Side-chain replacements in a nanobody against a Sulfobacillus DUF488 protein

The starting design is a 116-residue nanobody (VHH) modelled against a largely helical surface of a DUF488 domain-containing protein from Sulfobacillus. All structures and binding effects described here are computed, and none has been measured. Residues are numbered sequentially along each chain, without an antibody numbering scheme.

Target sequence: MRAILIARIKEGTPSDFYRILVDRLWPRGIRKDQTFWQEWLPEVAPSTQLRRYFHGHWDDLDTFRIRYLHELRNNTSSQLQRLFTLVQTRPVALLTFSRDIERSQVPILREFLKREAHDE

Starting nanobody: QVQLQESGGGLVQPGGSLRLSCAASGDISRFFRMGWYRQSPGKQRELVATIFGLGATKHVYSVKGRFTISRENAKNAWYLQMNSLKPEDTGVYYCHAKAIGQPKSWGQGTQVTVSS

Computed backbone of the complex, before any changes:
């Protein structure tokens, strides 16, 4: 399996890493001609309902993790299938505009991708 | 759990062709990875070819240009077209698939023998 990095949208990553925005919403203040990513996959991000729940319960990361993993396991979108293809064929950087990347969805998504895509 | 069944194996002379089929008992549109492994006598299983959920393919170096993986979602099946077969291609070929949140599924295997 190829390397999976996590980074903020403006953070530099090695040039061979394919840069993917995994937030549901377009970052405020970023013009469409000023993108820092090569692809945007909003359908892999937490649902609007879960995102709003987490905003009101920011200290309950365990519940967020459980619910986000449930959403991922039930996600049938072509965007999640696209993401699984990308991480199995090339180095990928998962990008977010979240200020605290370690408390965002991105570490959870990375671990999910690594676990599910693991080849024997 | 989806069940997988291989068919199309057999005995063939070097330079010949075979087409393997993997039939799934359920909807394959949920698989993000499908493909083929093979196992020669006394060796570990090795990956041969993979087709991903959106159609990208990957073949190991030793079969590149000779084998082609493909799929038919409407028939819940994927295939391995094997051309220019060599004695080193002899082994049991297993189809495999992975869906999100499910264990990896394996077929029972089909024998391919390449000998003069």
């Amino acid at each position: 399996m190829r390397a999976i990095l996590i980074a903020r949208i403006k953070e530099g990553t090695p040039s061979d890493f394919y840069r993917i925005l995994v937030d549901r919403l377009w970052p405020r203040g970023i013009r469409k001609d000023q993108t820092f990513w090569q692809e945007w996959l909003p359908e892999v991000a937490p649902s609007t309902q879960l995102r709003r729940y987490f905003h009101g319960h920011w200290d309950d990361l365990d519940t967020f993790r459980i619910r986000y993993l449930h959403e991922l396991r039930n996600n049938t979108s072509s965007q999640l299938q696209r993401l699984f293809t990308l991480v199995q064929t090339r180095p990928v950087a998962l990008l977010t505009f979240s200020r605290d990347i370690e408390r965002s969805q991105v570490p959870i998504l990375r671990e999910f991708l690594k676990r599910e895509a693991h080849d024997e | 759990q989806v069940q997988l069944q291989e068919s199309g194996g057999g005995l063939v002379q070097p330079g010949g062709s075979l087409r393997l089929s993997c039939a799934a008992s359920g909807d394959i549109s949920r698989f993000f990875r499908m493909g083929w492994y093979r196992q020669s006598p006394g060796k570990q299983r090795e990956l041969v070819a993979t087709i991903f959920g959106l159609g990208a393919t990957k073949h190991v170096y030793s079969v590149k240009g000779r084998f082609t993986i493909s799929r038919e979602n409407a028939k819940n099946a994927w295939y391995l077209q094997m051309n220019s077969l060599k004695p080193e291609d002899t082994g049991v070929y297993y189809c495999h698939a992975k869906a999100i949140g499910q264990p990896k599924s394996w077929g029972q295997g089909t024998q391919v023998t390449v000998s003069s």

In CDR1, Phe32 rests on the target's Phe84, Glu116 and Ala117, the backbone of Ser29 hydrogen-bonds to target Gln81, and Arg33 hydrogen-bonds to target Gln88 and the Ala117 backbone. In CDR2, Phe52 covers target Thr85, Gln88 and Thr89, Leu54 lies against target Gln81 and Arg82, and Lys58 is near target Arg2.

From CDR3, Ile100 nestles among target Arg73, Leu80, Phe84 and Phe112. Lys98 and Lys104 form salt bridges with target Glu116 and Asp119, respectively, and the Gly101 backbone also hydrogen-bonds to Glu116. The framework's Tyr37 and Trp106 meet the target's tail at Asp119 and Glu120. Each mutant is made from, and compared with, the best design so far, called the current lead.

The mutant S29R+F31Y+K58Q is predicted to bind much more tightly than the starting design. Lys58 in CDR2 holds a positive charge near the target's Arg2, whereas the neutral Gln58 settles against target Thr89. In CDR1, Arg29 only grazes target Gln81, without the backbone hydrogen bond of Ser29, and position 31 hardly reaches Gln81 as either Phe or Tyr. Relief of charge repulsion is a plausible explanation, but no replacement is tested alone, so none can be given the credit. This mutant becomes the current lead.

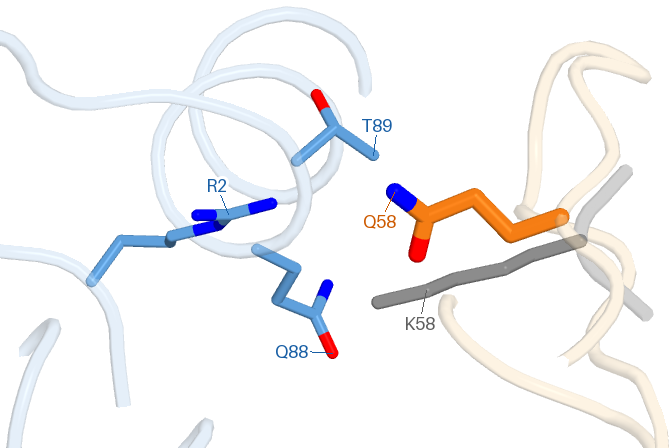
K58Q is shown with target Arg2, Gln88 and Thr89, with the old side chain in gray, the new one in orange and the target's residues in blue. Only one of the repeated predictions is pictured each time, with dashes for its possible hydrogen bonds; a bond that most other predictions lack is treated as absent in the text.

L54D is expected to enhance affinity. Leu54 in CDR2 offers only a hydrocarbon surface to the target's polar Gln81 and Arg82. Asp54 stays against Arg82, now forming a salt bridge with it, and both touches and hydrogen-bonds to target Thr85. The gain probably comes from matching a charged, polar patch with a carboxylate. Asp54 is carried forward in the current lead.

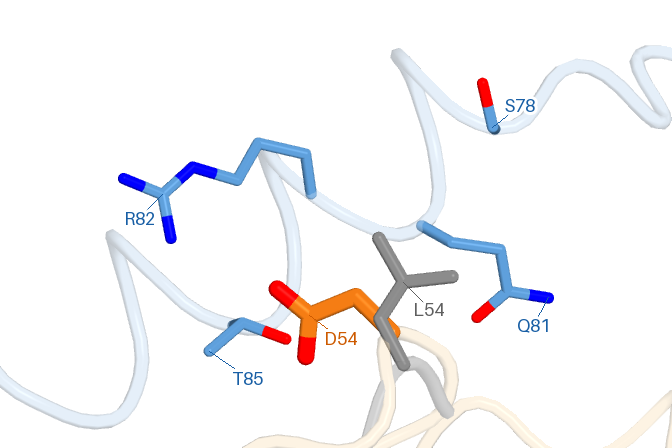
L54D is shown with target Ser78, Gln81, Arg82 and Thr85.

The CDR3 replacement I100V is predicted to be neutral. In the current lead, Ile100 sits on the target's aromatic Phe84 and Phe112. Valine is a carbon smaller but similarly branched and nonpolar, and it reaches both rings as well as target Arg73 and Glu116. Either side chain appears to serve this hydrophobic patch, and the lead keeps Ile100.

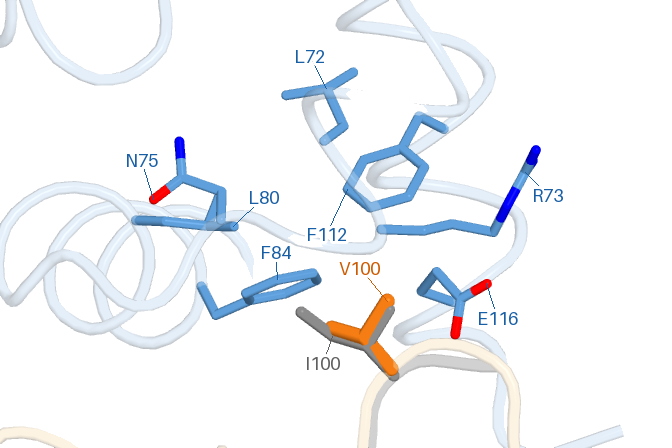
I100V is shown with target Arg73, Leu80, Phe84, Phe112 and Glu116.

R29Y+K98H+K104H is predicted to bind far worse, and the modelled complex is too uncertain for its contacts to be read. In the lead, Lys98 of CDR3 pairs with target Glu116, Lys104 just brushes target Asp119 and Glu120, and Arg29 skims target Gln81. Histidine is shorter than lysine and mostly uncharged at neutral pH, so it may complement this acidic stretch poorly, although the three effects cannot be separated. None of these replacements is kept.

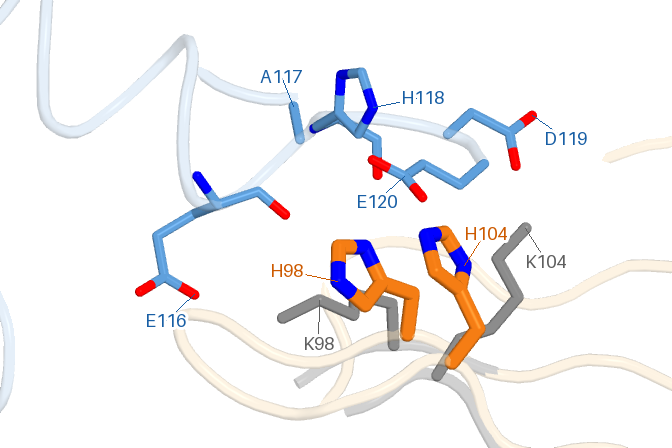
K98H and K104H are shown near target Glu116, Asp119 and Glu120, with the mutant laid onto the earlier design's pose.

With F52Y, predicted binding is essentially unchanged. Tyr52 in CDR2 covers the target's Thr85, Gln88 and Thr89 just as Phe52 does. The ring is preserved, and the added hydroxyl finds no evident hydrogen-bonding partner. Phe52 stays.

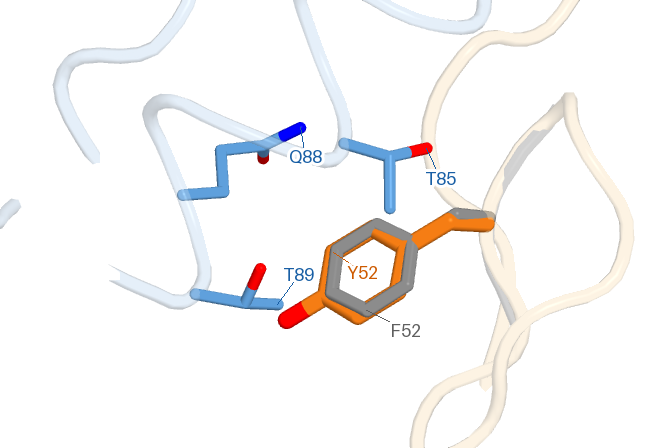
F52Y is shown with target Thr85, Gln88 and Thr89.

G101R is predicted to weaken binding. The backbone hydrogen bond from this CDR3 position to target Glu116 survives, but the new side chain lies against the target's Arg73. Repulsion between the two positive charges probably outweighs the added contact, and the lead retains Gly101.

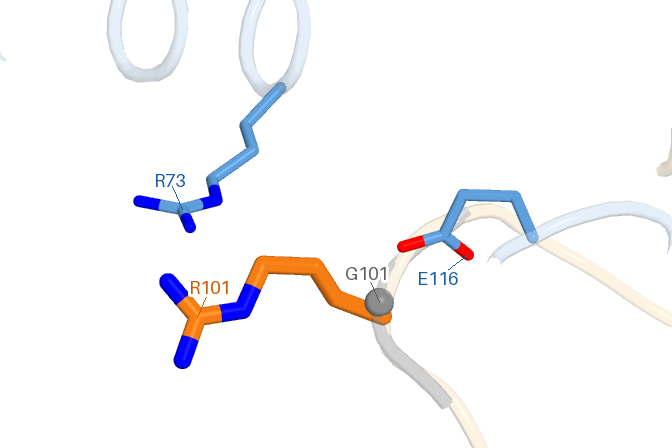
G101R is shown with target Arg73 and Glu116.

The mutant F52L is predicted to bind much more weakly. Whereas Phe52 spans target Thr85, Gln88 and Thr89, Leu52 holds only Thr85, and the nanobody's nearby Asp54 no longer packs closely against target Arg82. Hydrophobicity alone seems insufficient here, since a branched side chain lacks the broad, flat face of a ring. The replacement is discarded.

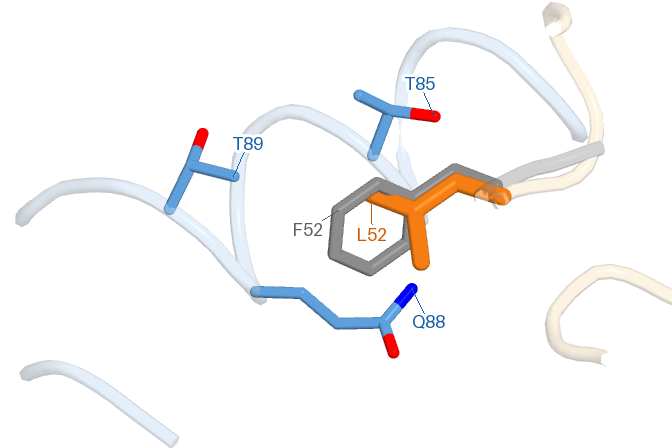
F52L is shown with target Thr85, Gln88 and Thr89.

G53D is predicted to be strongly deleterious, and it yields no reliable binding geometry. Gly53 lies between the nanobody's Phe52 and Asp54, in only faint contact with target Gln81 and Thr85. Those contacts do not explain so large an effect. There may be no room for a side chain, or CDR2 may need a backbone conformation that favors glycine. The current lead is unchanged.

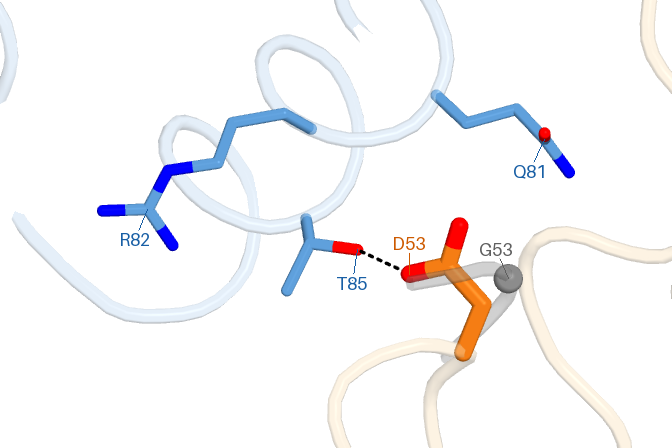
G53D is shown with target Gln81, Arg82 and Thr85.

I100R is expected to reduce affinity sharply. Ile100 rests on target Phe84 and Phe112, but Arg100 leaves both rings, lying along target Arg73 and hydrogen-bonding to the backbone of Arg73 and Asn75. These polar contacts apparently cannot make up for the lost hydrophobic packing, which valine preserves. Ile100 remains in the lead.

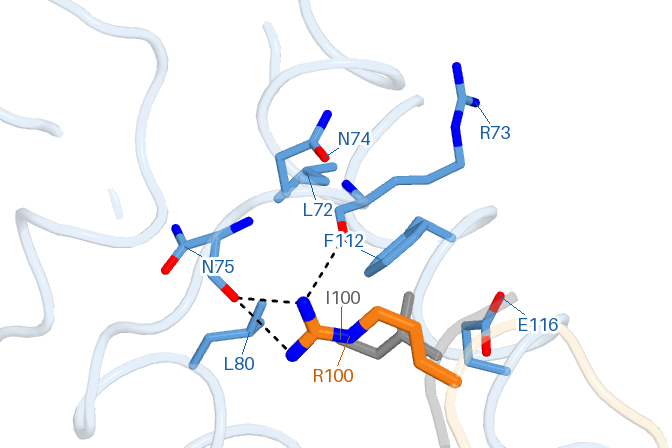
I100R is shown with target Arg73, Asn75, Leu80 and Phe112.

The combination R33T+G53S+I100R is predicted to weaken binding greatly, with no dependable placement of the nanobody. Threonine is probably too short to reproduce the hydrogen bonds from Arg33 to target Gln88 and the Ala117 backbone, and serine adds a side chain at Gly53. However, I100R alone already causes a large predicted loss, so this mutant says little about the other two replacements. It is set aside.

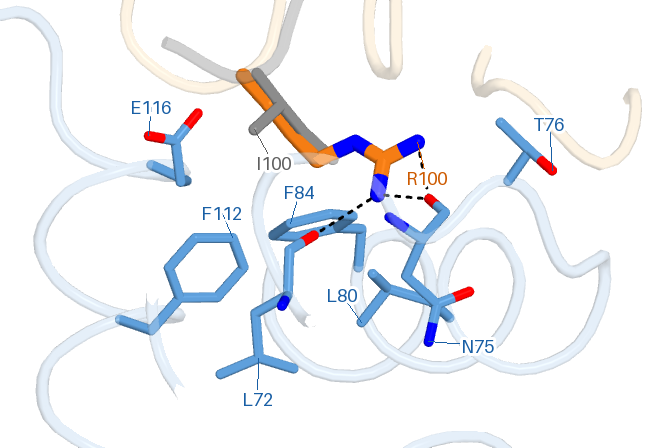
I100R, from the combined mutant, is shown with target Asn75, Leu80, Phe84 and Phe112.

For R33G+F52H+I100T, the prediction is far weaker binding, and the arrangement of the complex is unresolved. All three CDRs change at once. Glycine removes the Arg33 side chain, histidine puts a smaller, polar ring where Phe52 covers target Thr85, Gln88 and Thr89, and threonine brings a hydroxyl to the position facing target Phe84 and Phe112. Any of these could be costly, and the lead takes none of them.

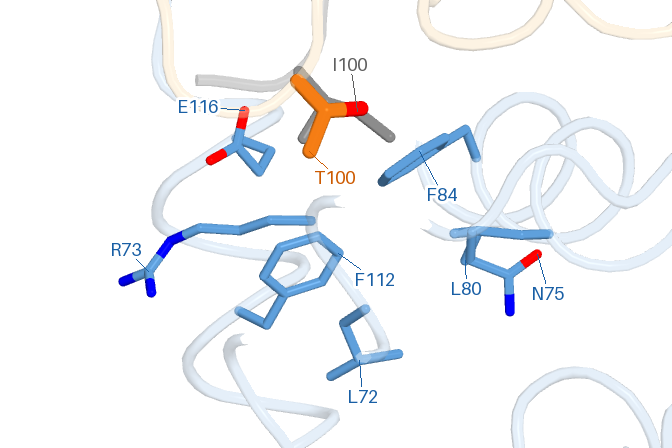
I100T is shown with target Leu80, Phe84, Phe112 and Glu116.

F32S+F52M+D54E is predicted to bind much worse, and its contacts cannot be assigned with confidence. Serine gives up the bulk that Phe32 sets against target Phe84, Gln88, Glu116 and Ala117, while methionine removes the ring at position 52. Glutamate keeps the charge of Asp54 but extends it by a carbon, which might disturb the fit to target Arg82 and Thr85. The individual effects are unknown, and the current lead stands.

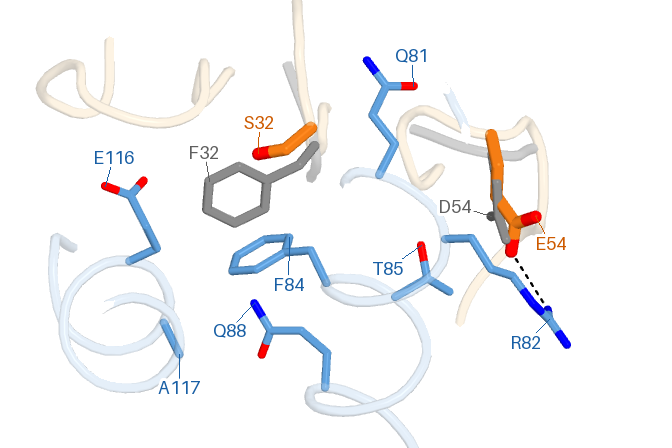
D54E and F32S are shown with target Arg82, Phe84, Thr85, Gln88, Glu116 and Ala117.

The CDR1 replacement F32I is predicted to strengthen binding. Ile32 keeps the contacts of Phe32 with target Phe84, Gln88, Glu116 and Ala117 and adds a backbone hydrogen bond to Gln88. Nearby, the nanobody's Arg30 gains a hydrogen bond to the backbone of target Arg73. A more compact hydrophobic side chain may let the loop settle into a better position. This mutant becomes the current lead.

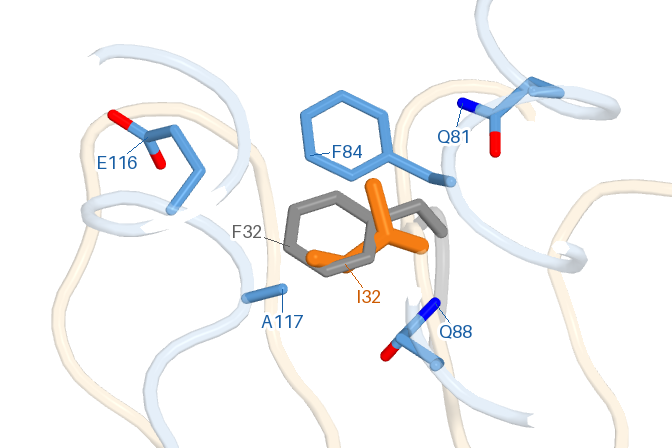
F32I is shown with target Phe84, Gln88, Glu116 and Ala117.

F52V is expected to reduce affinity greatly. Val52 keeps contact with target Gln88 but loses Thr85 and Thr89. The disturbance spreads through the nanobody: Ile32 loses its packing against Gln88, and Asp54 loses its salt bridge to target Arg82, though it gains a backbone hydrogen bond to Thr85. Together with F52L, this suggests that the ring also helps position neighboring contacts. Phe52 is retained.

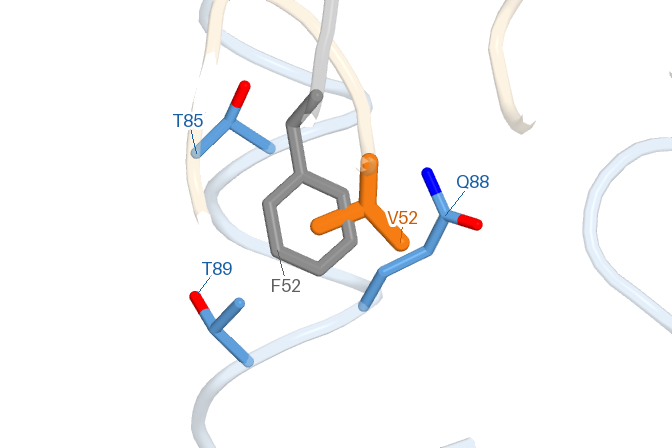
F52V is shown with target Thr85, Gln88 and Thr89.

R30Y is predicted to make little difference to binding. Arg30 in CDR1 hydrogen-bonds to the backbone of target Arg73, whereas Tyr30 lies against target Asn74 and Thr76. The new packing seems roughly to offset the lost hydrogen bond, which suggests some latitude at this position. The lead keeps Arg30.

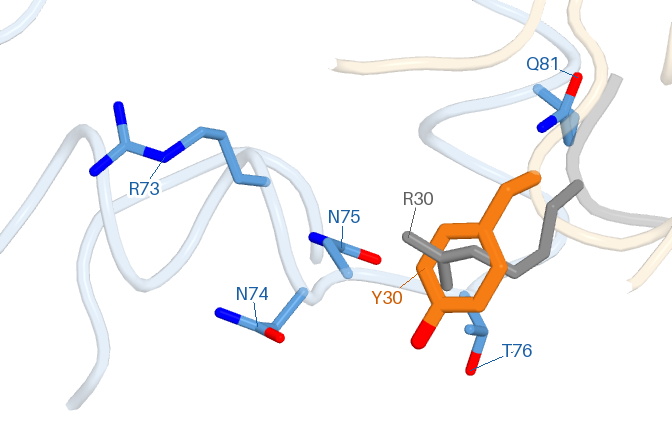
R30Y is shown with target Arg73, Asn74 and Thr76.

F52Y, now made in the lead carrying Ile32, is again predicted to be neutral. Like phenylalanine, tyrosine spans target Thr85, Gln88 and Thr89. Agreement between the two backgrounds supports the inference that the ring matters and the hydroxyl adds little. The current lead is unchanged.

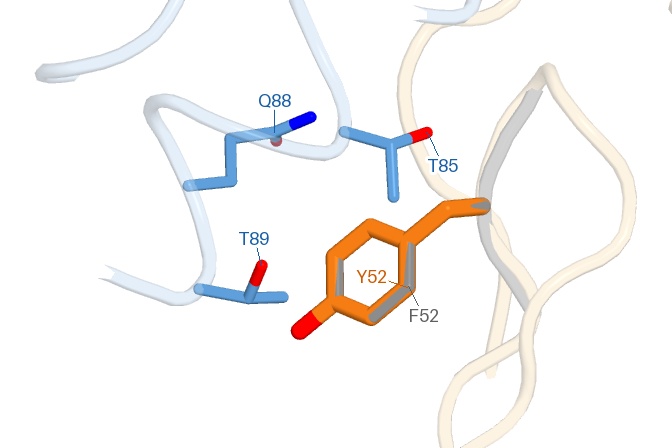
F52Y is shown in the Ile32 background with target Thr85, Gln88 and Thr89.

Q58E is expected to leave affinity about the same. In the current lead, Gln58 of CDR2 makes only glancing contact with target Thr89, and so does Glu58. No salt bridge to target Arg2 appears, so a negative charge seems to offer nothing over a neutral side chain. Gln58 stays.

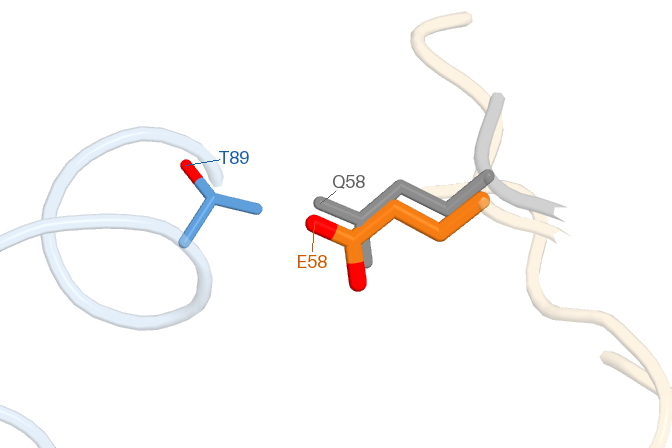
Q58E is shown with target Thr89.

The best design overall is therefore S29R+F31Y+F32I+L54D+K58Q. It is predicted to bind far more tightly than the starting nanobody, and its interface is modelled with confidence.

Final nanobody: QVQLQESGGGLVQPGGSLRLSCAASGDIRRYIRMGWYRQSPGKQRELVATIFGDGATQHVYSVKGRFTISRENAKNAWYLQMNSLKPEDTGVYYCHAKAIGQPKSWGQGTQVTVSS

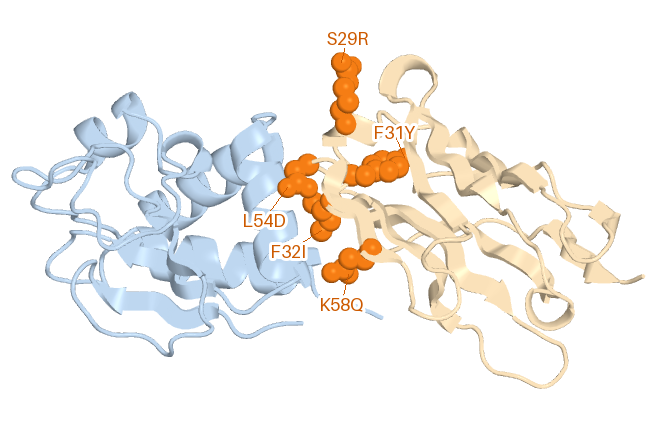
The whole final complex is shown with the target in pale blue, the nanobody in pale orange and the side chains that differ from the start as orange spheres.

Against this target, the predictions favor three packing positions on the nanobody, each with its own requirement. Position 32, facing target Phe84, Gln88, Glu116 and Ala117, does better with isoleucine than with phenylalanine. Position 52 calls for an aromatic ring, phenylalanine or tyrosine, across target Thr85, Gln88 and Thr89. Position 100 suits a branched hydrophobic residue, isoleucine or valine, against target Phe84 and Phe112.

Around these, the predictions favor complementary charge, most clearly Asp54 opposite target Arg82 and Thr85. In the final model, the nanobody's Lys98 pairs with target Glu116, Lys104 with Asp119 and Glu120, and Arg33 with Asp119, while Arg33 also hydrogen-bonds to Gln88 and Ala117. These basic residues seem worth keeping, although they are replaced only in combinations. Position 30 tolerates arginine or tyrosine, and position 58 glutamine or glutamate.

The predictions argue against leucine or valine at position 52, aspartate in place of Gly53, and arginine at position 100 or 101, near the target's Arg73. Glycine remains the favored residue at both 53 and 101.